# A helical minibinder against the flagellar export chaperone FliS

The starting design is a 64-residue minibinder that lays three helices against FliS, a flagellar export chaperone from Actinomycetes.

Target sequence: MPADTARARYLADAVATATPARRIVLLYDRLWLDIQRAQVAQDSGDGTARDHLQHAQQIVAELLGSLDVSAWSGAADLASLYSYLLRELIGEVLEPRPGRLAAATKIVSDLRSSWQQAEAQLQGGTPPSGAAVAEGREAVRVG

Starting design: VNVEDLSDEEREEYYKLLYKQIRKEFRHPKSPETRQYTSEFWPILIINLKKSGLFDLFEFIKNQ

Predicted structure:
Amino acid sequence: MPADTARARYLADAVATATPARRIVLLYDRLWLDIQRAQVAQDSGDGTARDHLQHAQQIVAELLGSLDVSAWSGAADLASLYSYLLRELIGEVLEPRPGRLAAATKIVSDLRSSWQQAEAQLQGGTPPSGAAVAEGREAVRVG
Amino acid sequence: VNVEDLSDEEREEYYKLLYKQIRKEFRHPKSPETRQYTSEFWPILIINLKKSGLFDLFEFIKNQ
């Protein structure tokens, strides 16, 4: 269908134009969302917490798989932190424990902030407003 | 892309494309621009991670 093709290209272009750091922040956003959905599901007892936690595990696995531990001095520490998150998410499926998901949420939020701040600092500390990707319009600031 | 504007189906497709792009970049030689970006980015990131206290948690993990 032409509409599906145009939409798929739109989404692919959005992914391709994101900086490497921005793509990781998007993974942290999704991981955060998965954990929140799992907490809501646990609180309501609707039986879907496992599905959300399993998707969260997939996100952490993607983060681990994309990490080149030989590329920079902090990569091994980061891999250990991702491995810890993965163990906690697996453990939560097996036996829910009070506070575990809240602690995981804090770790994900701090990771996200560290990435965003590093990107902003590299660009001189001027955070970009929402990305302007529309063709034919000025990609100037304001925003 | 504004993720909050995506339908559920569009959001899932967006993340599929994101995973694919990340795997592709890991497996293929990086452009000189990407290598320069990452070489400048990682030292900044390490400092921010240390300030956040996350590496204190890492010391806890290493003892398990």

Binder helix 1 runs along the target's Leu11, Val15, Arg23 and Leu27. Helix 2 covers target Trp72 and the stretch from Ser114 to Leu122, while helix 3 rests near target Leu81, Tyr84 and Ile107. Nothing here is measured in an experiment: structures and outcomes alike are computational predictions. Each variant is made from the best design so far, called the baseline, and compared with it.

## Hydrophobic faces of the three helices

What does Leu54Asn do in binder helix 3? Predicted affinity falls. Leu54 sits among the target's Leu81, Ile107, Asp110 and Leu111, a mostly nonpolar patch that probably suits a polar amide poorly. The variant cannot be placed on the target reliably, so its contacts are unknown, and leucine stays.

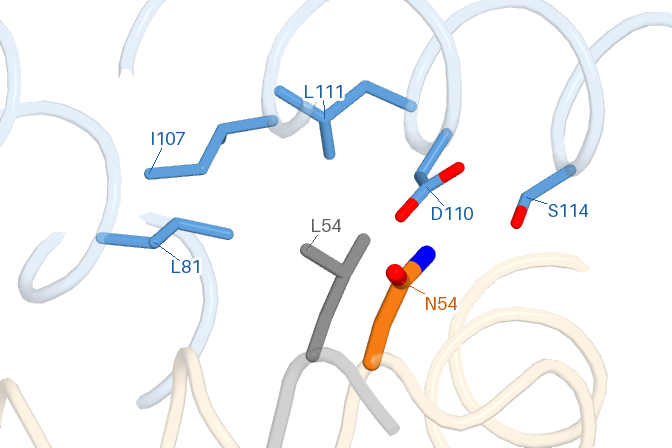
Leu54Asn, laid onto the earlier pose, with the old side chain in gray, the new in orange, and target Leu81, Ile107, Asp110 and Leu111 in blue. Here and below, any dashes link polar atoms that lie close in one sampled model; a bond that most other predictions lack is treated as absent in the text.

How do Leu18Phe and Ile22Glu in helix 1 fare together with Phe41Tyr in helix 2? The variant ranks worse and is dropped. In the baseline, binder Leu18 and Ile22 lie against target Arg23 and Leu27, and Phe41 nestles among target Ala21, Trp115, Ala118 and Leu122. Extra bulk or polarity could disturb either patch, but the new pose is uncertain and no single change can be blamed.

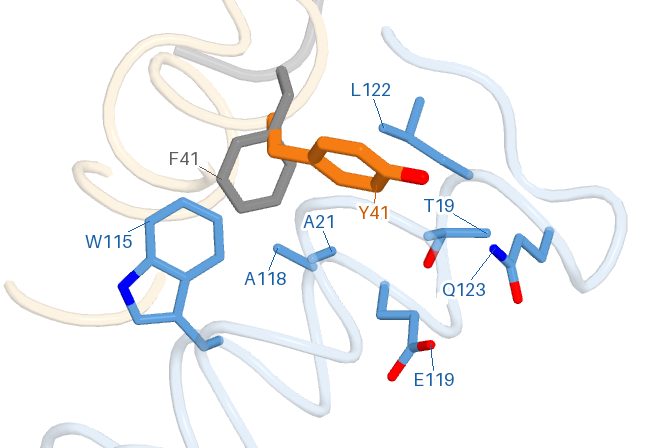
Phe41Tyr beside target Ala21, Trp115, Ala118, Glu119 and Leu122.

What happens with Ile44Ala in helix 2? By the model, the design is less likely to bind, so isoleucine remains. Ile44 reaches the target's Ala118, Gln121 and Leu122. A methyl group is probably too short to cover that surface, though the variant yields no dependable pose to confirm this.

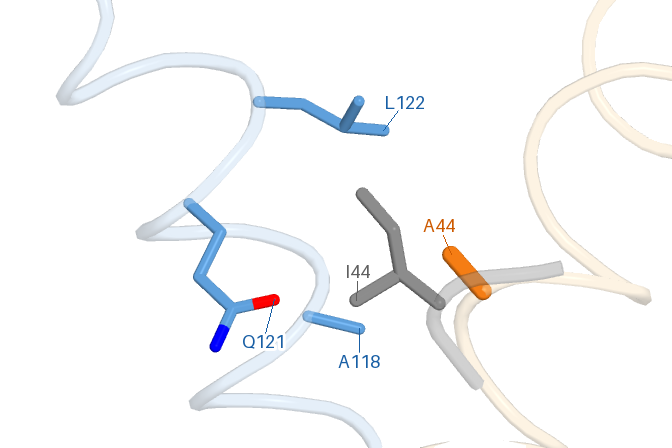
Ile44Ala facing target Ala118, Gln121 and Leu122.

## Around the target's Trp72 and Arg23

What is the effect of Thr38Val in helix 2? Predicted affinity rises sharply, and the variant becomes the baseline. Thr38 has no lasting contact with the target, whereas Val38 rests against target Trp72. Exchanging a hydroxyl for a methyl keeps the branched shape and plausibly gives the indole ring a better nonpolar partner. The binder also shifts, bringing its Tyr15 onto target Leu27 and breaking the salt bridge from its Glu12 to target Arg30, so the benefit may not be purely local.

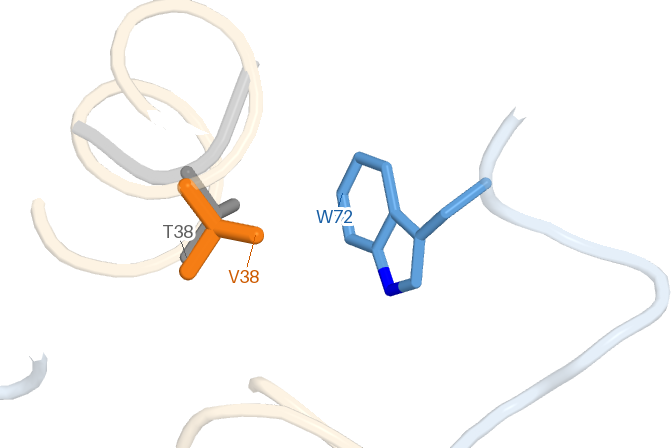
Thr38Val next to target Trp72.

How does the design respond to Gln21Glu in helix 1? It ranks far better, and the change is carried forward. Gln21 touches target Arg23, and Glu21 touches both that residue and target Val15. An acid near arginine seems suitable, but no salt bridge appears between them. The pose moves again, letting binder Ile22 meet target Arg23 and binder Arg27 hydrogen-bond to the backbone of target Gly65. This rearrangement may matter more than the charge.

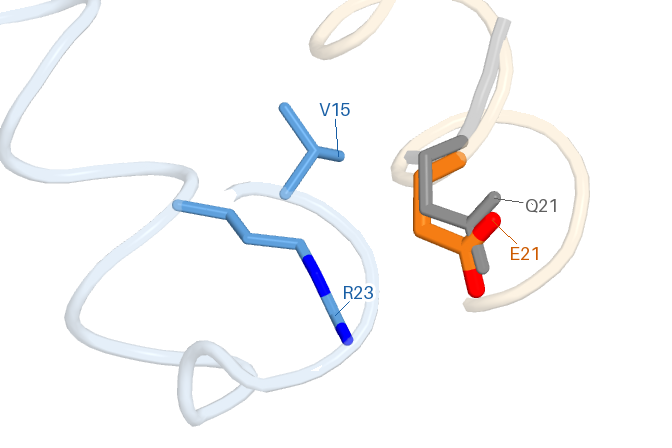
Gln21Glu with target Val15 and Arg23.

## The patch between the target's Pro20 and Leu122

What comes of combining Glu13Leu in helix 1 with Tyr37Leu and Leu45Met in helix 2? The combination is computed to be favorable, and all three join the baseline. Leu13 reaches target Ala8, where glutamate had no steady partner. Leu37 gives up the tyrosine's contact with target Thr19 but adds Trp115 and Ala118, suggesting a snugger nonpolar fit. Met45 touches target Asp110, Leu111 and Ser114, as leucine did. This variant alone cannot apportion the credit.

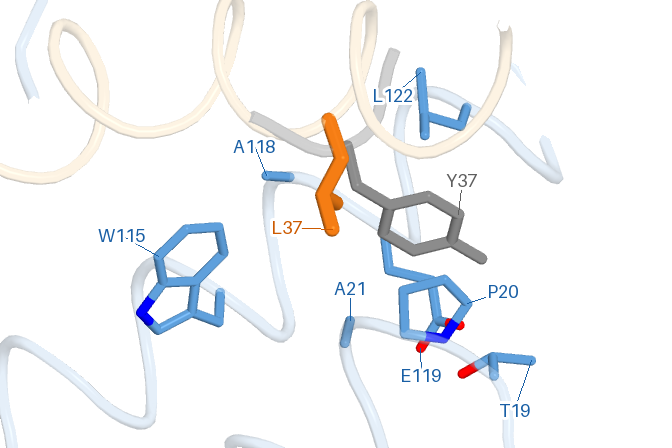
Tyr37Leu among target Thr19, Pro20, Ala21, Trp115, Ala118 and Leu122.

Where does Leu37Val leave the design? It ranks about the same, and leucine is kept. Valine loses target Pro20, Ala21 and Glu119 but holds Trp115, Ala118 and Leu122, which may be the important part of this patch.

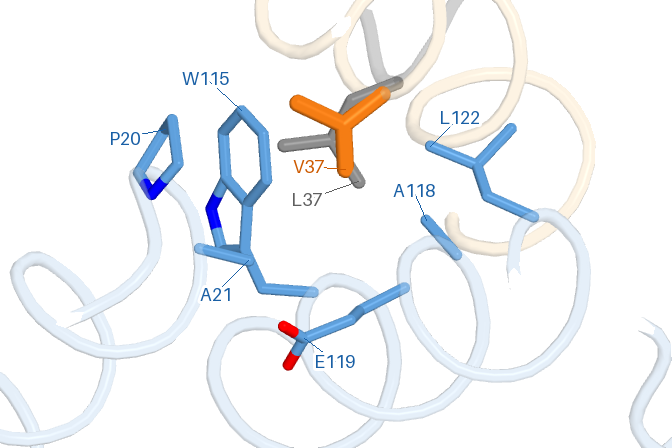
Leu37Val with target Pro20, Ala21, Trp115, Ala118, Glu119 and Leu122.

And Leu37Tyr, which restores the starting residue? Predicted affinity falls steeply, so Leu37 stays. Tyrosine gains a hydrogen bond to target Glu119 but leaves Trp115 and Ala118. The binder shifts, and its Arg27 loses a backbone hydrogen bond with target Ser66. The ring seems too bulky to sit where leucine and valine do, which suggests that Tyr37Leu contributed to the earlier gain.

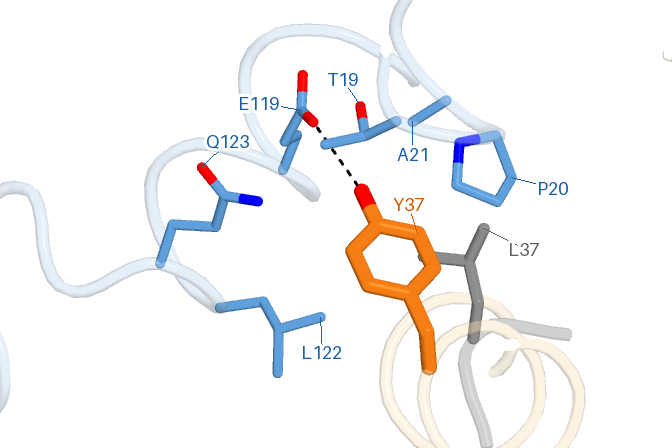
Leu37Tyr, with the old binder laid onto the new pose, near target Thr19, Pro20, Ala21, Glu119 and Leu122.

## Helices 1 and 2, and the target backbone around Ser66

What does Arg11Gln do in helix 1? Predicted affinity is essentially unchanged, and the baseline stands. Binder Arg11 lies close to the like-charged target Arg30, and glutamine replaces that pairing with a hydrogen bond. The contacts do not explain why this brings no gain.

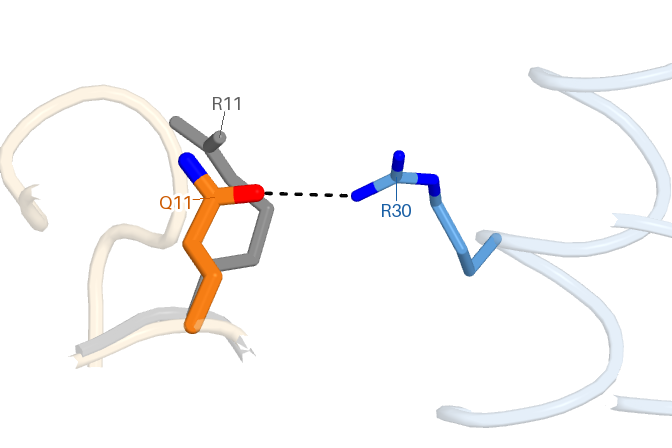
Arg11Gln opposite target Arg30.

How does Arg27Leu fare at the end of helix 1? It ranks far worse and is discarded. Arg27 hydrogen-bonds to the backbone of target Gly65 and Leu67, while its own backbone bonds to that of target Ser66. Leucine still touches target Ser66 and Asp68 but makes none of these bonds. Exposed backbone probably needs a hydrogen-bond donor that a hydrocarbon side chain cannot supply.

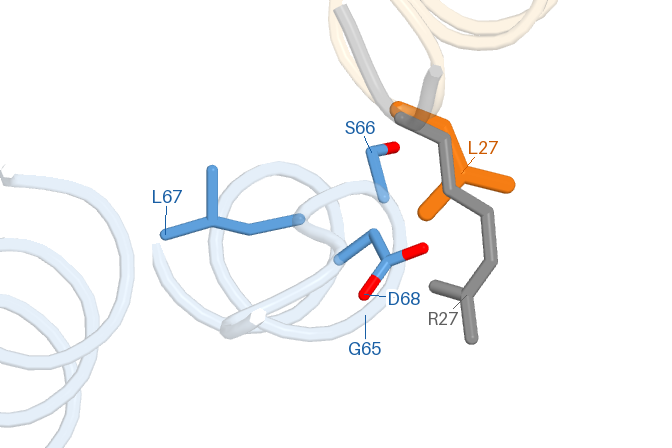
Arg27Leu against target Gly65, Ser66, Leu67 and Asp68.

What about Ile44Leu in helix 2? The ranking hardly moves, and isoleucine is retained. Leucine keeps target Gln117 and Ala118 while letting go of Ser114. Together with the alanine result, obtained on the starting design, this suggests that nonpolar bulk matters more here than branching.

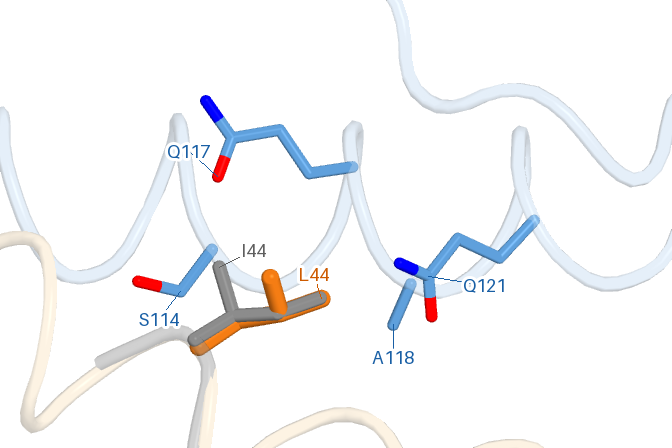
Ile44Leu alongside target Ser114, Gln117, Ala118 and Gln121.

What happens when Arg27Phe puts a ring at the end of helix 1? The change is computed to be strongly unfavorable, and arginine stays. Phenylalanine finds new neighbors in target Leu63 and Tyr82, but the hydrogen bonds to the target backbone disappear. Added packing apparently cannot replace them.

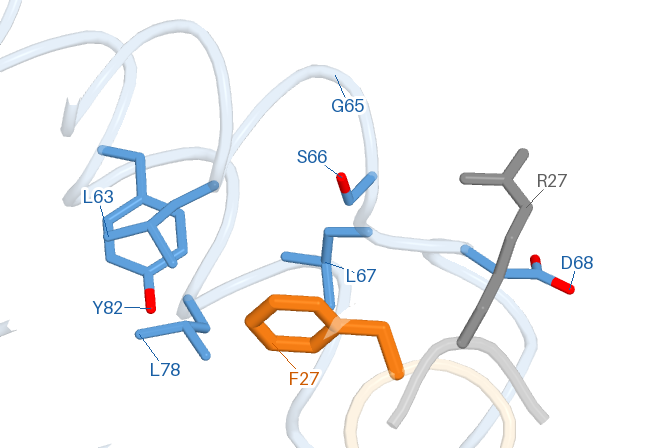
Arg27Phe with target Leu63, Gly65, Ser66, Leu67, Asp68 and Tyr82.

How do the adjacent changes Glu25Leu, Phe26Leu and Arg27Ile act together? Predicted affinity decreases greatly, and none is kept. Leu25 still touches target Pro20 but cannot form the salt bridge to target Arg23. Leu26 meets target Ser66 in place of Pro20, Ile24 and Trp115, and its backbone bond to target Trp72 is gone. Ile27 preserves the backbone pairing with target Ser66 but loses the bonds to Gly65 and Leu67. The result fits the other replacements of Arg27, although any of the three changes may contribute.

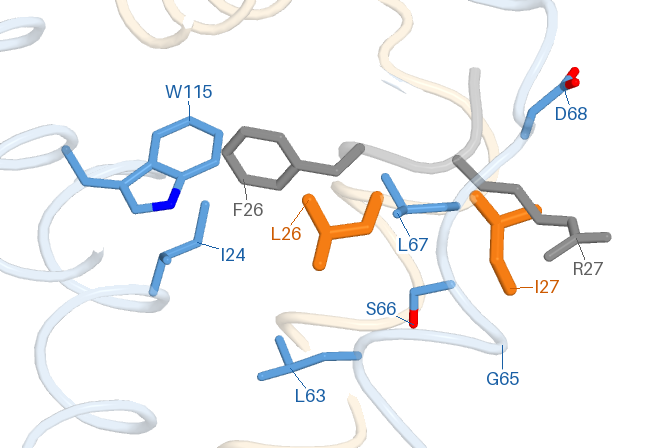
Arg27Ile and Phe26Leu near target Ile24, Gly65, Ser66, Leu67 and Trp115.

## The flanks of the interface

What follows from Leu6Trp in the opening loop, Tyr14Val in helix 1 and Ile61Glu in helix 3? The variant ranks worse and is set aside. Trp6 loses leucine's hold on target Leu11, and the shorter Val14 keeps Leu11 but no longer reaches target Val15. Glu61 stays on target Tyr84, trading Ser80 for a salt bridge with Arg87. Lost nonpolar packing may outweigh the new charge pair, but the effects are not separated.

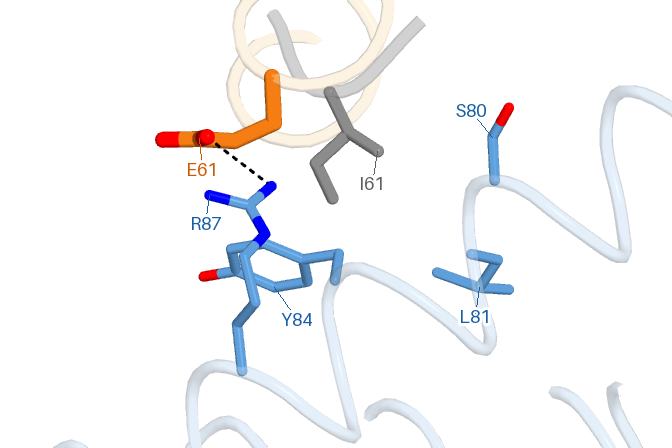
Ile61Glu beside target Ser80, Leu81, Tyr84 and Arg87.

How does Glu40Leu in helix 2 perform with Phe55Tyr and Phe58Tyr in helix 3? By the model, the variant is about as likely to bind as the baseline, which is kept. Leu40 extends from target Ala118 to Gln121 and Leu122, Tyr58 adds a hydrogen bond to target Asp77, and position 55 has no stable contact either way. Meanwhile binder Leu37 loses target Leu122, and binder Trp42 loses target Leu78 and Leu81, so gains and losses may cancel.

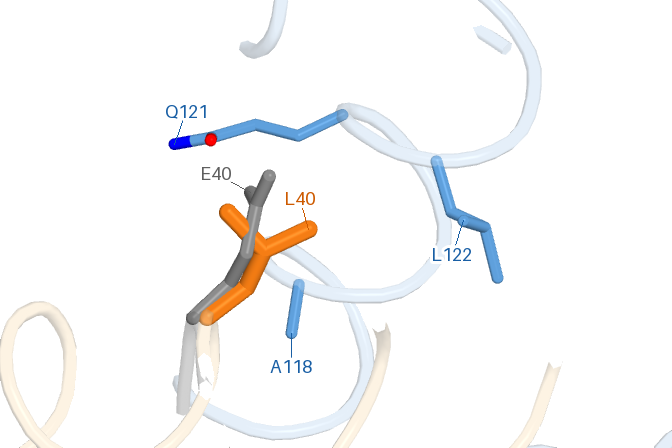
Glu40Leu facing target Ala118, Gln121 and Leu122.

What is the effect of Glu21Ser in helix 1? Predicted affinity holds roughly level, and glutamate remains. Serine exchanges packing against target Val15 and Arg23 for a hydrogen bond to that arginine. A negative charge here thus seems dispensable in this baseline.

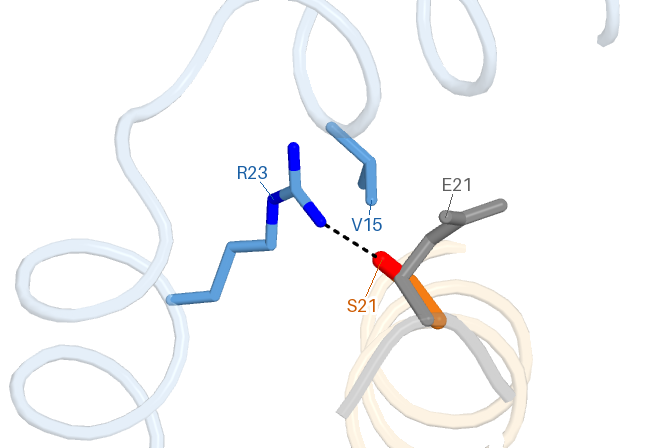
Glu21Ser next to target Val15 and Arg23.

What do Arg11Lys, Leu13Glu and Glu21Gln do together in helix 1? The variant ranks about even with the baseline and is not adopted. Lys11 leaves a positive charge near target Arg30. Glu13 swaps target Ala8 for Leu11 and a salt bridge to Arg7, while binder Glu10 loses its own bridge to that arginine. Gln21 touches target Val15 and Arg23 just as glutamate does, hinting that the earlier gain from Gln21Glu depended on its context.

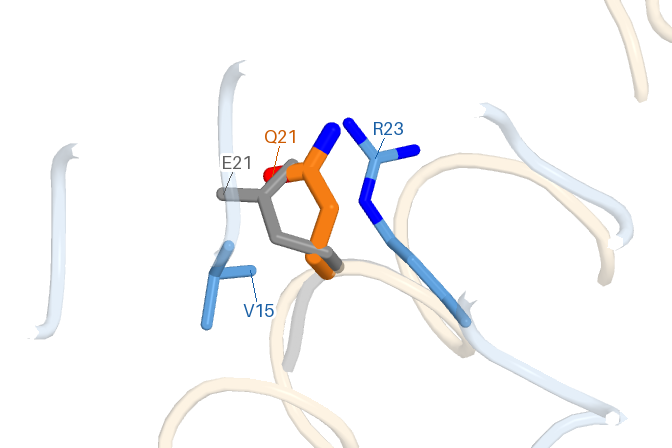
Glu21Gln with target Val15 and Arg23.

## The interface as a whole

The best design carries Glu13Leu, Gln21Glu, Tyr37Leu, Thr38Val and Leu45Met. It ranks far better than the start, and its interface is predicted with confidence.

Final design: VNVEDLSDEERELYYKLLYKEIRKEFRHPKSPETRQLVSEFWPIMIINLKKSGLFDLFEFIKNQ

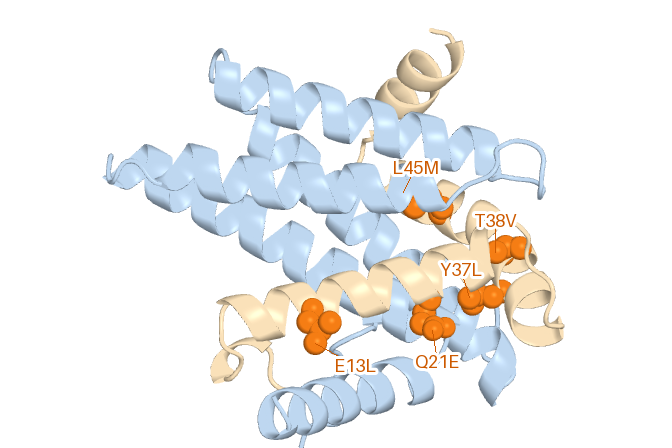
The final complex, with the target in pale blue, the binder in pale orange and side chains that differ from the start as orange spheres.

The predictions favor a nonpolar face on binder helix 2: valine at 38 against target Trp72, leucine or valine at 37 against target Trp115 and Ala118, and isoleucine or leucine at 44. In helix 3, they prefer leucine to asparagine at 54, near target Ile107. At the end of helix 1, they strongly favor Arg27, which hydrogen-bonds to the target backbone at Gly65 and Leu67. Binder Leu6, Tyr14, Leu18, Ile22, Phe26, Phe41 and Ile61 supply further packing that looks worth keeping, although they are changed only in groups.

Binder positions 11, 13 and 21 appear tolerant in the final design, despite the large earlier gain from Glu21. The predictions argue against tyrosine at 37, threonine at 38, alanine at 44 and a hydrophobic replacement for Arg27. They also give little reason to add a hydrogen bond or salt bridge at the cost of established nonpolar packing.